Tuning a nanobody against a Staphylococcus HTH domain-containing protein

The target is an HTH domain-containing protein from an unclassified Staphylococcus.

Target sequence: MAYQLVNLQEHATFDSIQAMDNTVRQYNAQISKSHYETLNVLKQYSCKVIGVSHIKIKTIAERLGKSIRTIKNHIKFLKEQGFITVINIMRKNGGKGANAYAINPLELQQSIINCTSKSR

Starting nanobody, numbered sequentially along the chain: QVQLQESGGGLVQPGGSLRLSCSASGSSISNYLMGWYRQALGKQRELVANINSGGSIEYIDSVKGRFTISRDNAKNMVYLQMNSLKPEDTAVYFCNAYDLEAVLLGRLARYWGQGTQVTVSS

Backbone model:
């Protein structure tokens, strides 16, 4: 965890909390309430390294009163639509660590969607 | 891992032109989302222009028609041609790279150069 967290500080995805809030507002307008509630929890935990949170799925589920499976499905949706990047954090002892979640700036989200979507 | 180095900044009078260069080393940028950002003193760093691996380009409104981003993948270079410069363009300009393939695999793969100063002063 410490090894990858030191590198994460150089990889804030926004230069300010206001820039992150503006971007998340645009994302919230495109998705259902249940999805943007999950995104908003991620945003609330993304103020130290702006745009990047290191929060357990269990904590999100407890805060929203949802099942862990529901939150996992929300994370999958948010990742697939390019709103977030899921980063696996490994502990130095080799055990599986909790993930980090990076909220993508708009230009990256648009590039992800263009790259992963097929033209009709 | 890519390393980015900007050049071409300087002092110029209003209405003048500058060409910024971003030299990449360590990896090919052919699959990267490349961009120019700027940060004026006391302000937040803002996007200026980006160009994706397929050549699609975006500009912020305040620079449309005056600035041109381009890339030369064979030379591993990105450029920003800046014409009709205004005092409001005064800032440190940063080259930025996203390795989109790495991001899609769940890695933080965003890289910054050190920046080059552009000063537009009468």
């Amino acid at each position: 965890m410490a090894y990858q967290l030191v590198n994460l500080q150089e990889h804030a995805t926004f230069d300010s909390i206001q820039a992150m809030d503006n971007t998340v507002r645009q994302y919230n307008a495109q998705i259902s309430k249940s999805h943007y509630e999950t995104l908003n929890v991620l945003k609330q935990y993304s103020c130290k390294v702006i745009g990047v949170s290191h929060i357990k799925i269990k904590t999100i589920a407890e805060r929203l009163g949802k099942s862990i499976r529901t939150i996992k499905n929300h994370i999958k949706f948010l990742k697939e639509q390019g709103f977030i990047t899921v980063i696996n954090i490994m502990r130095k002892n080799g055990g599986k660590g909790a993930n980090a979640y990076a909220i993508n700036p708009l230009e990256l989200q648009q590039s992800i969607i263009n790259c992963t979507s097929k033209s009709r | 891992q890519v390393q980015l180095q900007e050049s071409g900044g300087g002092l110029v009078q209003p209405g003048g032109s500058l060409r910024l260069s971003c030299s990449a080393s360590g990896s090919s940028i052919s699959n990267y989302l490349m961009g120019w950002y700027r940060q004026a003193l006391g302000k937040q760093r803002e996007l200026v222009a980006n160009i994706n691996s397929g050549g699609s380009i975006e500009y912020i409104d305040s620079v449309k028609g005056r600035f041109t981003i381009s890339r030369d993948n064979a030379k591993n270079m990105v450029y920003l041609q800046m014409n009709s410069l205004k005092p409001e363009d005064t800032a440190v300009y940063f080259c930025n790279a996203y390795d989109l393939e790495a991001v899609l695999l769940g890695r933080l793969a965003r890289y910054w150069g050190q920046g080059t100063q552009v000063t537009v002063s009468s």

Every structure and outcome here is a model's prediction, and none comes from an experiment.

1. What does Y98F+L108M do to the starting design, our first template? Result: the variant underperforms in silico. Both positions lie in the binder's CDR3 loop, where Tyr98 rests on target Leu108, and the binder's own Leu108 sits against target Leu8, His11 and Ile87. One substitution removes a hydroxyl, and the other replaces a branched side chain with a flexible one. Mild as that sounds, the variant has no reliable predicted pose, and the trial cannot assign the loss to either change.

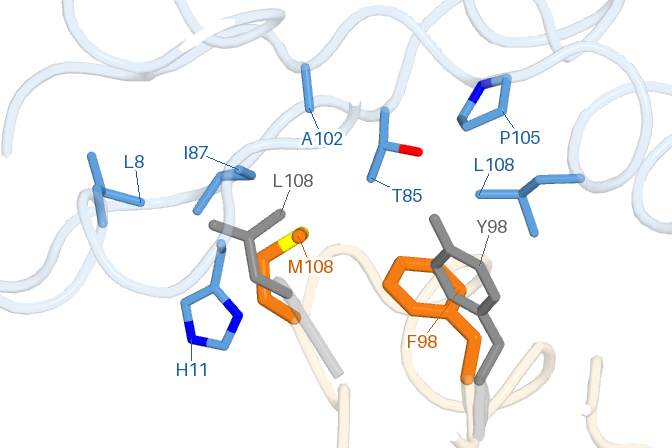
Y98F+L108M near target Leu8, His11, Ile87, Pro105 and Leu108, with old side chains in gray, new ones in orange and target residues in blue. Only one of the repeated predictions is pictured each time, with dashes for its possible hydrogen bonds; the discussion ignores those that don't recur across predictions.

2. How does Y98P fare on its own? Result: it underperforms the template in silico by a wide margin. The aromatic ring that lay on target Leu108 is gone, and the binder can no longer be placed with confidence. Proline also restricts the backbone and removes an amide hydrogen, so the damage may extend to the shape of CDR3.

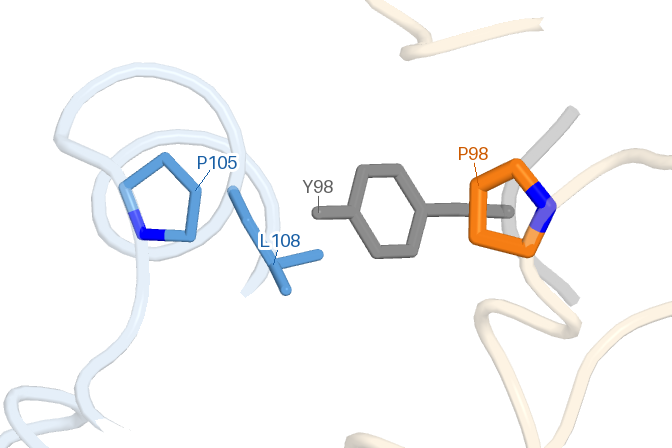
Y98P beside target Pro105 and Leu108.

3. What happens when two leucines become phenylalanines in L33F+L104F? Result: in silico, the pair badly underperforms. In the template, Leu33 of CDR1 only grazes target Glu107, Leu108 and Ser111, while Leu104 of CDR3 leans on target Ile112. Phenylalanine keeps both sites hydrophobic but adds a rigid ring that may not fit along this target helix. The variant's pose is too uncertain to check that idea.

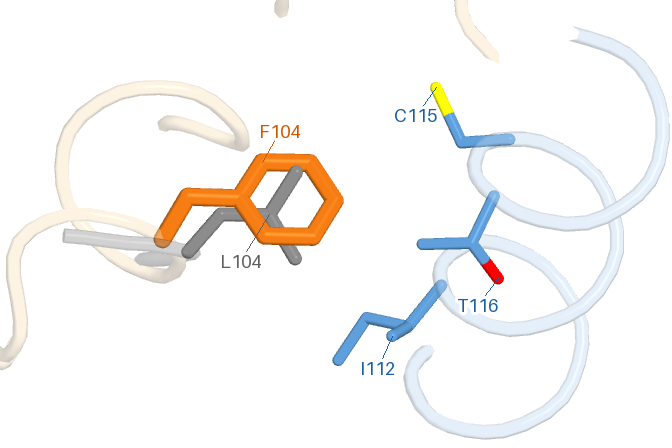
L104F with target Ile112, Cys115 and Thr116.

4. What comes of Y98F+L104N? Result: this variant also underperforms heavily in silico. Binder Tyr98 and Leu104 normally cover target Leu108 and Ile112, and no dependable pose emerges once they are replaced. Asparagine is a polar partner for a greasy isoleucine, which makes it a plausible culprit, though it is not tested alone.

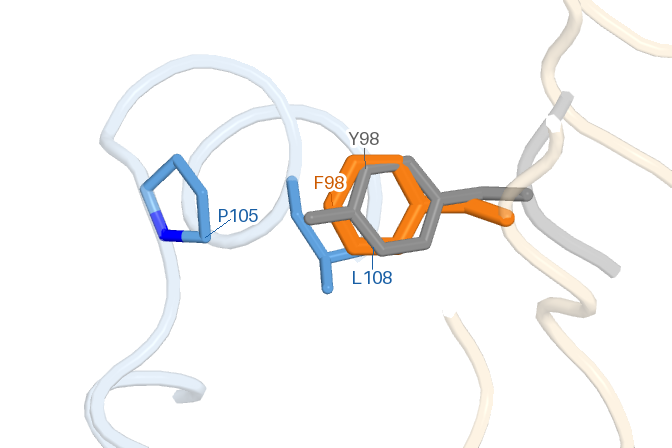
Y98F next to target Pro105 and Leu108.

5. Does L100I+L105S, in CDR3, make a difference? Result: it outperforms the template in silico and takes its place. Binder Ile100 lies against target Cys115, just as leucine did, and position 105 has no lasting contact with the target before or after. The contacts therefore leave the gain unexplained. Isoleucine may fit more snugly, or serine may better suit a position away from the target. Both are carried forward.

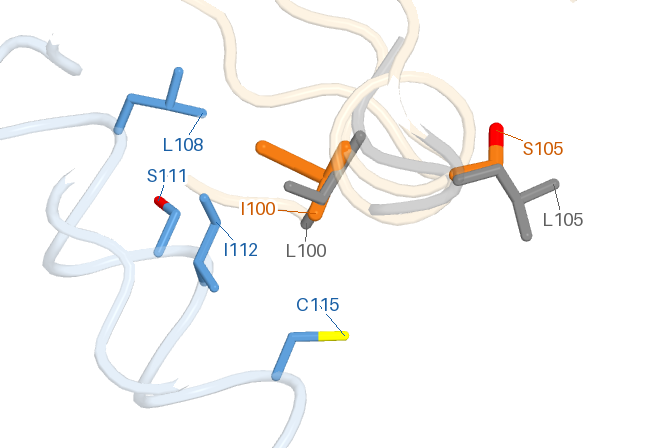
L100I+L105S, shown with target Leu108, Ser111, Ile112 and Cys115.

6. What is the effect of L104H? Result: the substitution underperforms in silico and is dropped. Binder His104 still touches target Ile112, and binder Leu33, Gln44 and Asn50 gain packing against target Leu108, Ser16 and Glu107, respectively. However, target Glu107 loses its hydrogen bond from framework Tyr37 and the salt bridge it has with CDR3 Arg110 in the current template. A polar ring probably matches Ile112 less well than leucine does, and may shift the rest of the interface.

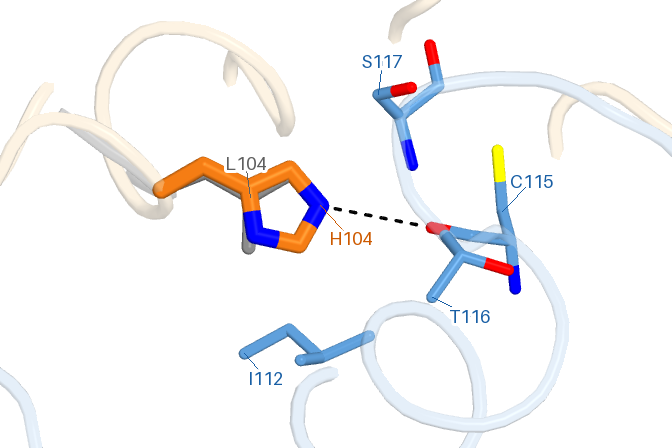
L104H alongside target Ile112, Cys115, Thr116 and Ser117.

7. How does the design respond to N52D in CDR2? Result: the variant outperforms in silico and becomes the template. Like the asparagine before it, binder Asp52 only brushes target Ser111 and Asn114, while binder Leu33 now settles against Ser111. Aspartate adds a negative charge with little change in shape. Attraction to nearby target Lys118 is one possible reason for the gain, although no salt bridge appears.

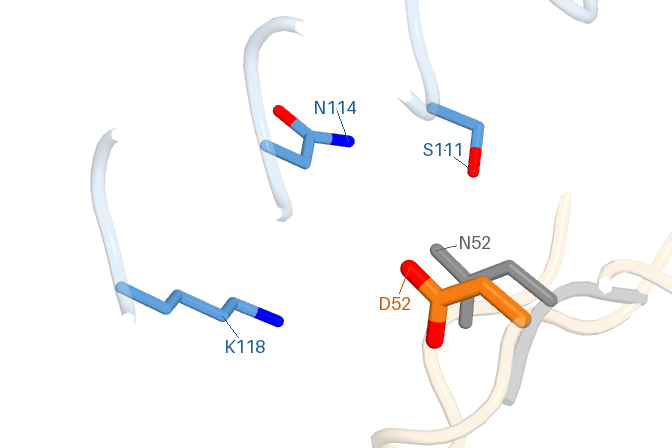
N52D near target Ser111, Asn114 and Lys118.

8. What does L108M do by itself? Result: it is about level with the template in silico, so leucine stays. In the template, binder Leu108 meets target His11 and Ile87 and makes a backbone hydrogen bond to target Tyr3. Methionine lies instead against target Thr13, Thr85 and Leu108. Meanwhile, binder Arg110 gains a hydrogen bond to the backbone of target Ala12 and loses its salt bridge with Glu107. These exchanges appear to cancel out.

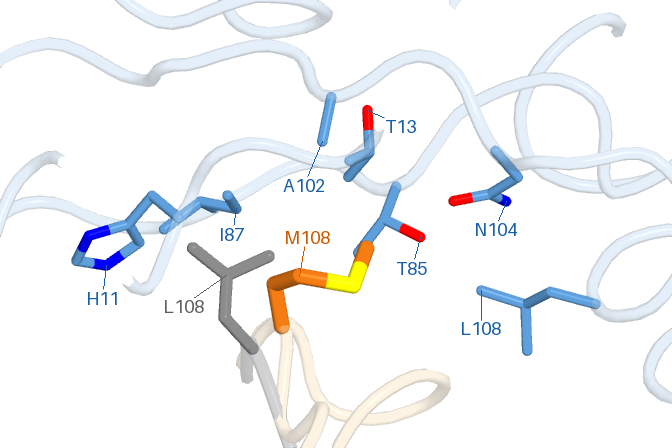
L108M among target His11, Thr13, Thr85, Ile87 and Leu108.

9. What if L33F+G106W adds two aromatic side chains? Result: the design greatly underperforms in silico. Gly106 in CDR3 had only skimmed the target, whereas tryptophan presses on target Tyr3, Leu8, His11, Val52 and Ile87. Binder residue 33 moves from target Ser111 to Glu107, and the whole nanobody adopts a different pose. The added bulk may be incompatible with the earlier fit, a reminder that a well-packed side chain need not make a better complex.

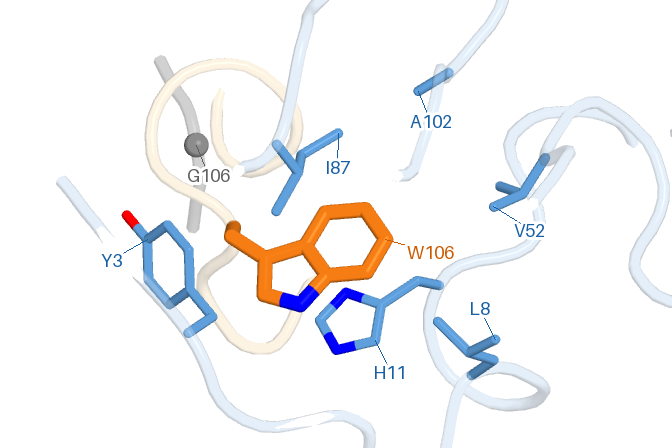
G106W with target Tyr3, Leu8, His11, Val52 and Ile87, with the old binder overlaid on the new pose.

10. Where does V103M+R110K leave the design? Result: it underperforms in silico, falling far behind the template. In CDR3, Met103 keeps valine's partners, target Thr85 and Leu108. Arg110 had reached both the backbone of target Thr13 and the charge of Glu107, but lysine bonds only to the backbone of Ala12. Binder Leu33 and Leu47 gain packing, and Gly106 forms a backbone hydrogen bond with target Asn88. In return, binder Leu104, Arg107 and Leu108 lose their respective links to target Ile112, Met1 and Tyr3. The loop seems to resettle, and either substitution could be responsible.

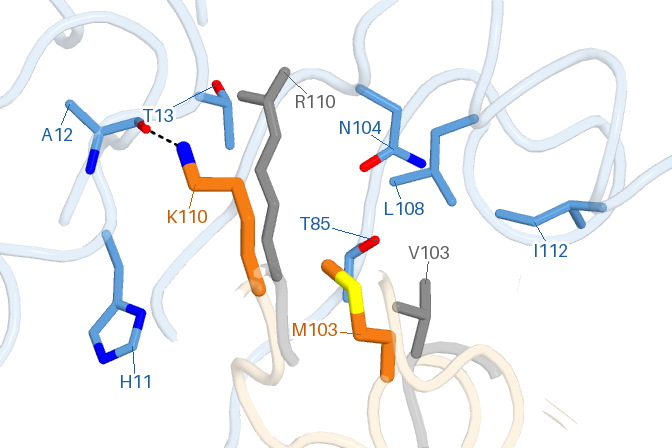
V103M+R110K amid target Ala12, Thr13, Thr85, Leu108 and Ile112.

11. How does L33I+D52Y compare with the template? Result: it underperforms severely in silico. Binder Leu33 had rested on target Ser111, with Asp52 at the edge of Ser111 and Asn114, and the variant has no trustworthy pose. Tyrosine removes the charge introduced in trial 7 and needs much more room, while isoleucine branches closer to the backbone. Either could disturb the approach to the target helix.

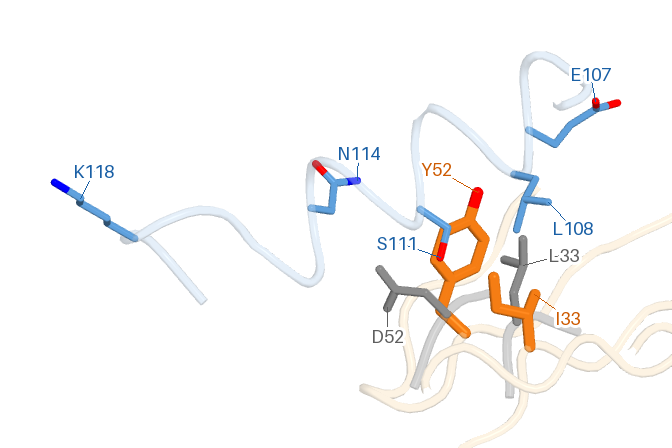
L33I+D52Y beside target Glu107, Leu108, Ser111, Asn114 and Lys118.

12. What about Y98F alone? Result: in silico it roughly ties with the template, which keeps its tyrosine. Binder Phe98 holds on to target Leu108 and adds Pro105, while binder Leu33 and Leu108 pick up target Glu107 and Ala102, respectively. The hydroxyl thus looks dispensable. Both substitutions from trial 1 are neutral singly on this template, so their earlier loss may reflect the combination or the different background.

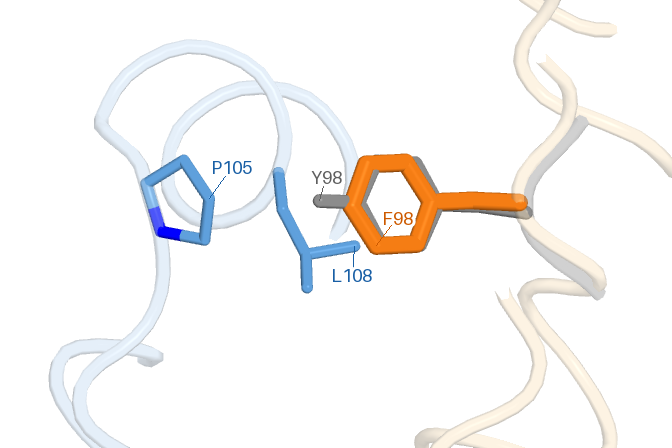
Y98F against target Pro105 and Leu108.

13. What follows from placing two charges in CDR2 with G54D+E58K? Result: the pair outperforms in silico and is adopted as the template. Neither position had a consistent target contact before. Now binder Asp54 hydrogen-bonds to target Asn114 and lies against Lys118 in a salt bridge, and binder Lys58 hydrogen-bonds to target Gln110. Binder Asp52 also gains a hydrogen bond to target Ser111, and Leu33 adds packing on Glu107. This polar network along the helix apparently outweighs two losses, binder Val103's contact with target Thr85 and binder Arg110's salt bridge with Glu107. The credit cannot be divided between the substitutions.

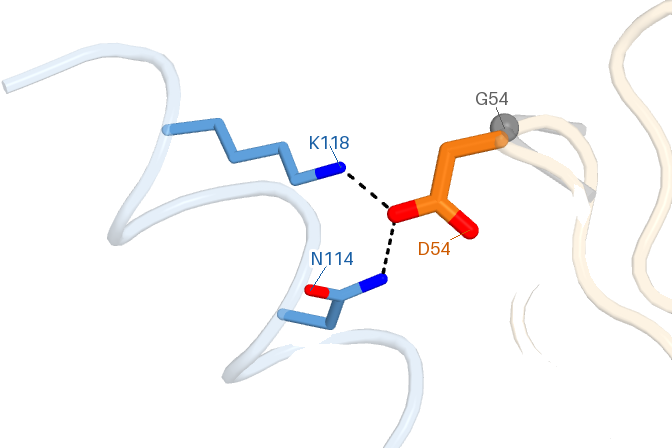
G54D with target Asn114 and Lys118.

14. How does L33F+R107K turn out? Result: the variant underperforms sharply in silico. In the template, binder Leu33 nestles against target Glu107 and Ser111, and Arg107 of CDR3 lies along target Met1 and Tyr3. Phenylalanine may crowd the helix, and lysine lacks arginine's flat guanidinium surface for packing. With the variant's placement uncertain, both explanations remain guesses.

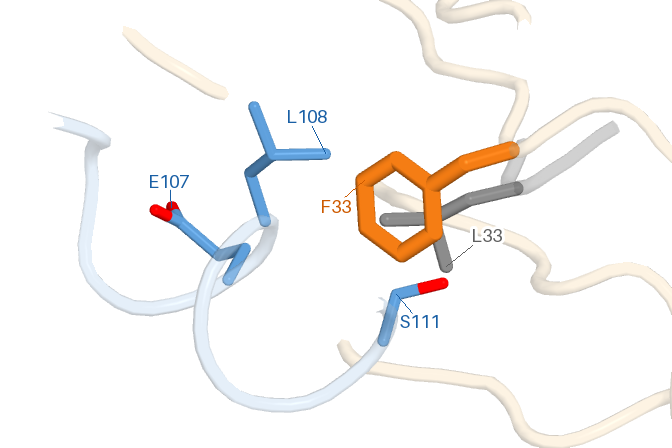
L33F near target Glu107, Leu108 and Ser111.

15. What does L33Y+G106W bring? Result: in silico, it underperforms by a long way. Large rings replace binder Leu33, which sat on target Glu107 and Ser111, and Gly106, which lightly touched target Tyr3 and the strand from Thr85 to Ile87. No convincing pose is found. Together with trial 9, this suggests that at least one of the two sites has little spare room.

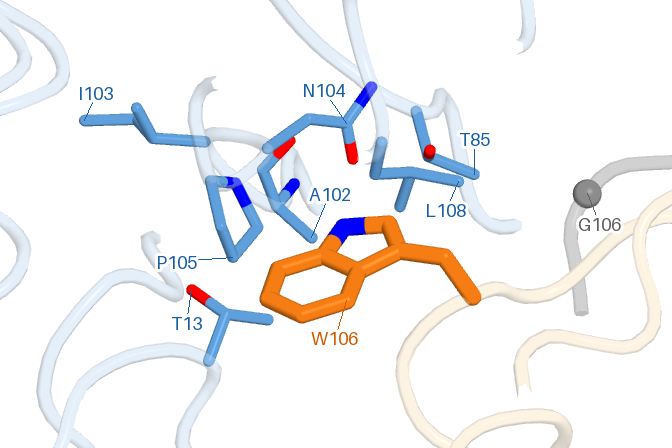
G106W with target Thr13, Thr85, Ala102, Pro105 and Leu108, with the variant overlaid on the earlier design's pose.

16. What happens with R107D+L108F in CDR3? Result: it strongly underperforms the template in silico. Binder Asp107 gives up arginine's contacts with target Met1 and Tyr3 and finds no stable replacement. Binder Phe108 keeps target Ile87 but trades Tyr3 and His11 for Thr13, Thr85 and Leu108. Farther away, binder Leu33, Lys58 and Ile100 lose their respective contacts with target Glu107, Gln110 and Cys115. A changed grip near the target's N-terminus may be pulling the binder out of line with the helix.

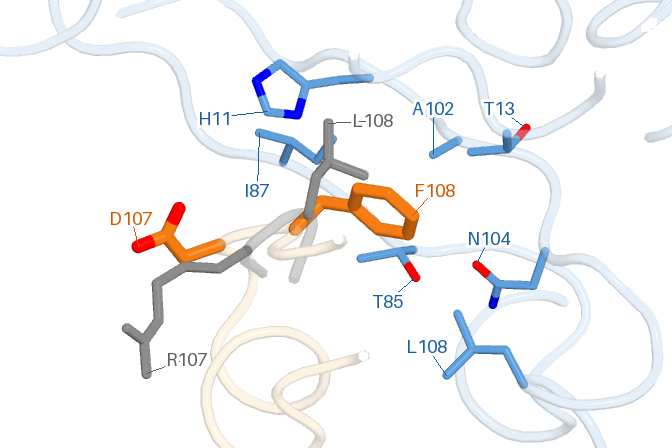
R107D+L108F among target His11, Thr13, Thr85, Ile87 and Leu108.

The best design overall is the template from trial 13, carrying N52D+G54D+E58K+L100I+L105S. It far outperforms the starting nanobody in silico, and its interface is predicted with confidence.

Final sequence: QVQLQESGGGLVQPGGSLRLSCSASGSSISNYLMGWYRQALGKQRELVANIDSDGSIKYIDSVKGRFTISRDNAKNMVYLQMNSLKPEDTAVYFCNAYDIEAVLSGRLARYWGQGTQVTVSS

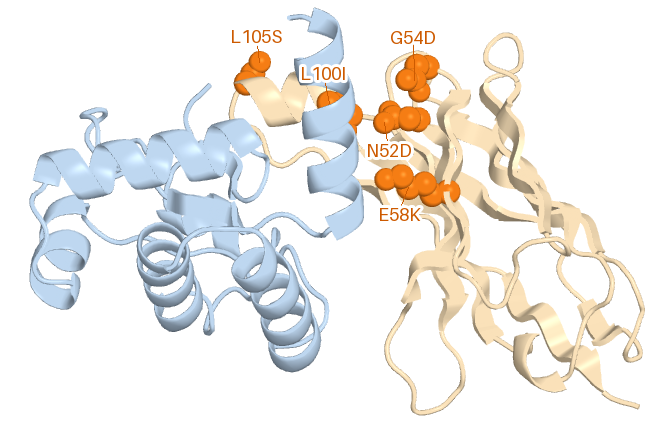
The whole final complex, with the target in pale blue, the binder in pale orange and side chains that differ from the start as orange spheres.

So what does this target want from a binder? The predictions favor a CDR3 with closely fitted hydrophobic side chains: an aromatic ring at 98 and valine at 103 on target Leu108, isoleucine at 100 on Cys115, and leucine at 104 on Ile112. Binder Leu108 covers target His11 and Ile87, although methionine does about as well. Binder Arg107 lies on target Met1 and Tyr3, and Arg110 bonds to the backbone of Thr13.

They also favor charged CDR2 side chains along the target's C-terminal helix, with binder Asp52 facing Ser111, Asp54 facing Asn114 and Lys118, and Lys58 facing Gln110. The unchanged framework residues Tyr37, Gln44 and Arg45 add polar links to target Glu107, Ser16 and Asp15, respectively.

The clearest things to avoid in the modelled binder are proline at 98 and histidine at 104. Every variant that replaces Leu33, Leu104, Arg107 or Arg110, or puts tryptophan at 106, also underperforms, though most of that evidence comes from paired substitutions. On balance, the predictions favor keeping bulk out of the packed center and matching polar partners along the helix.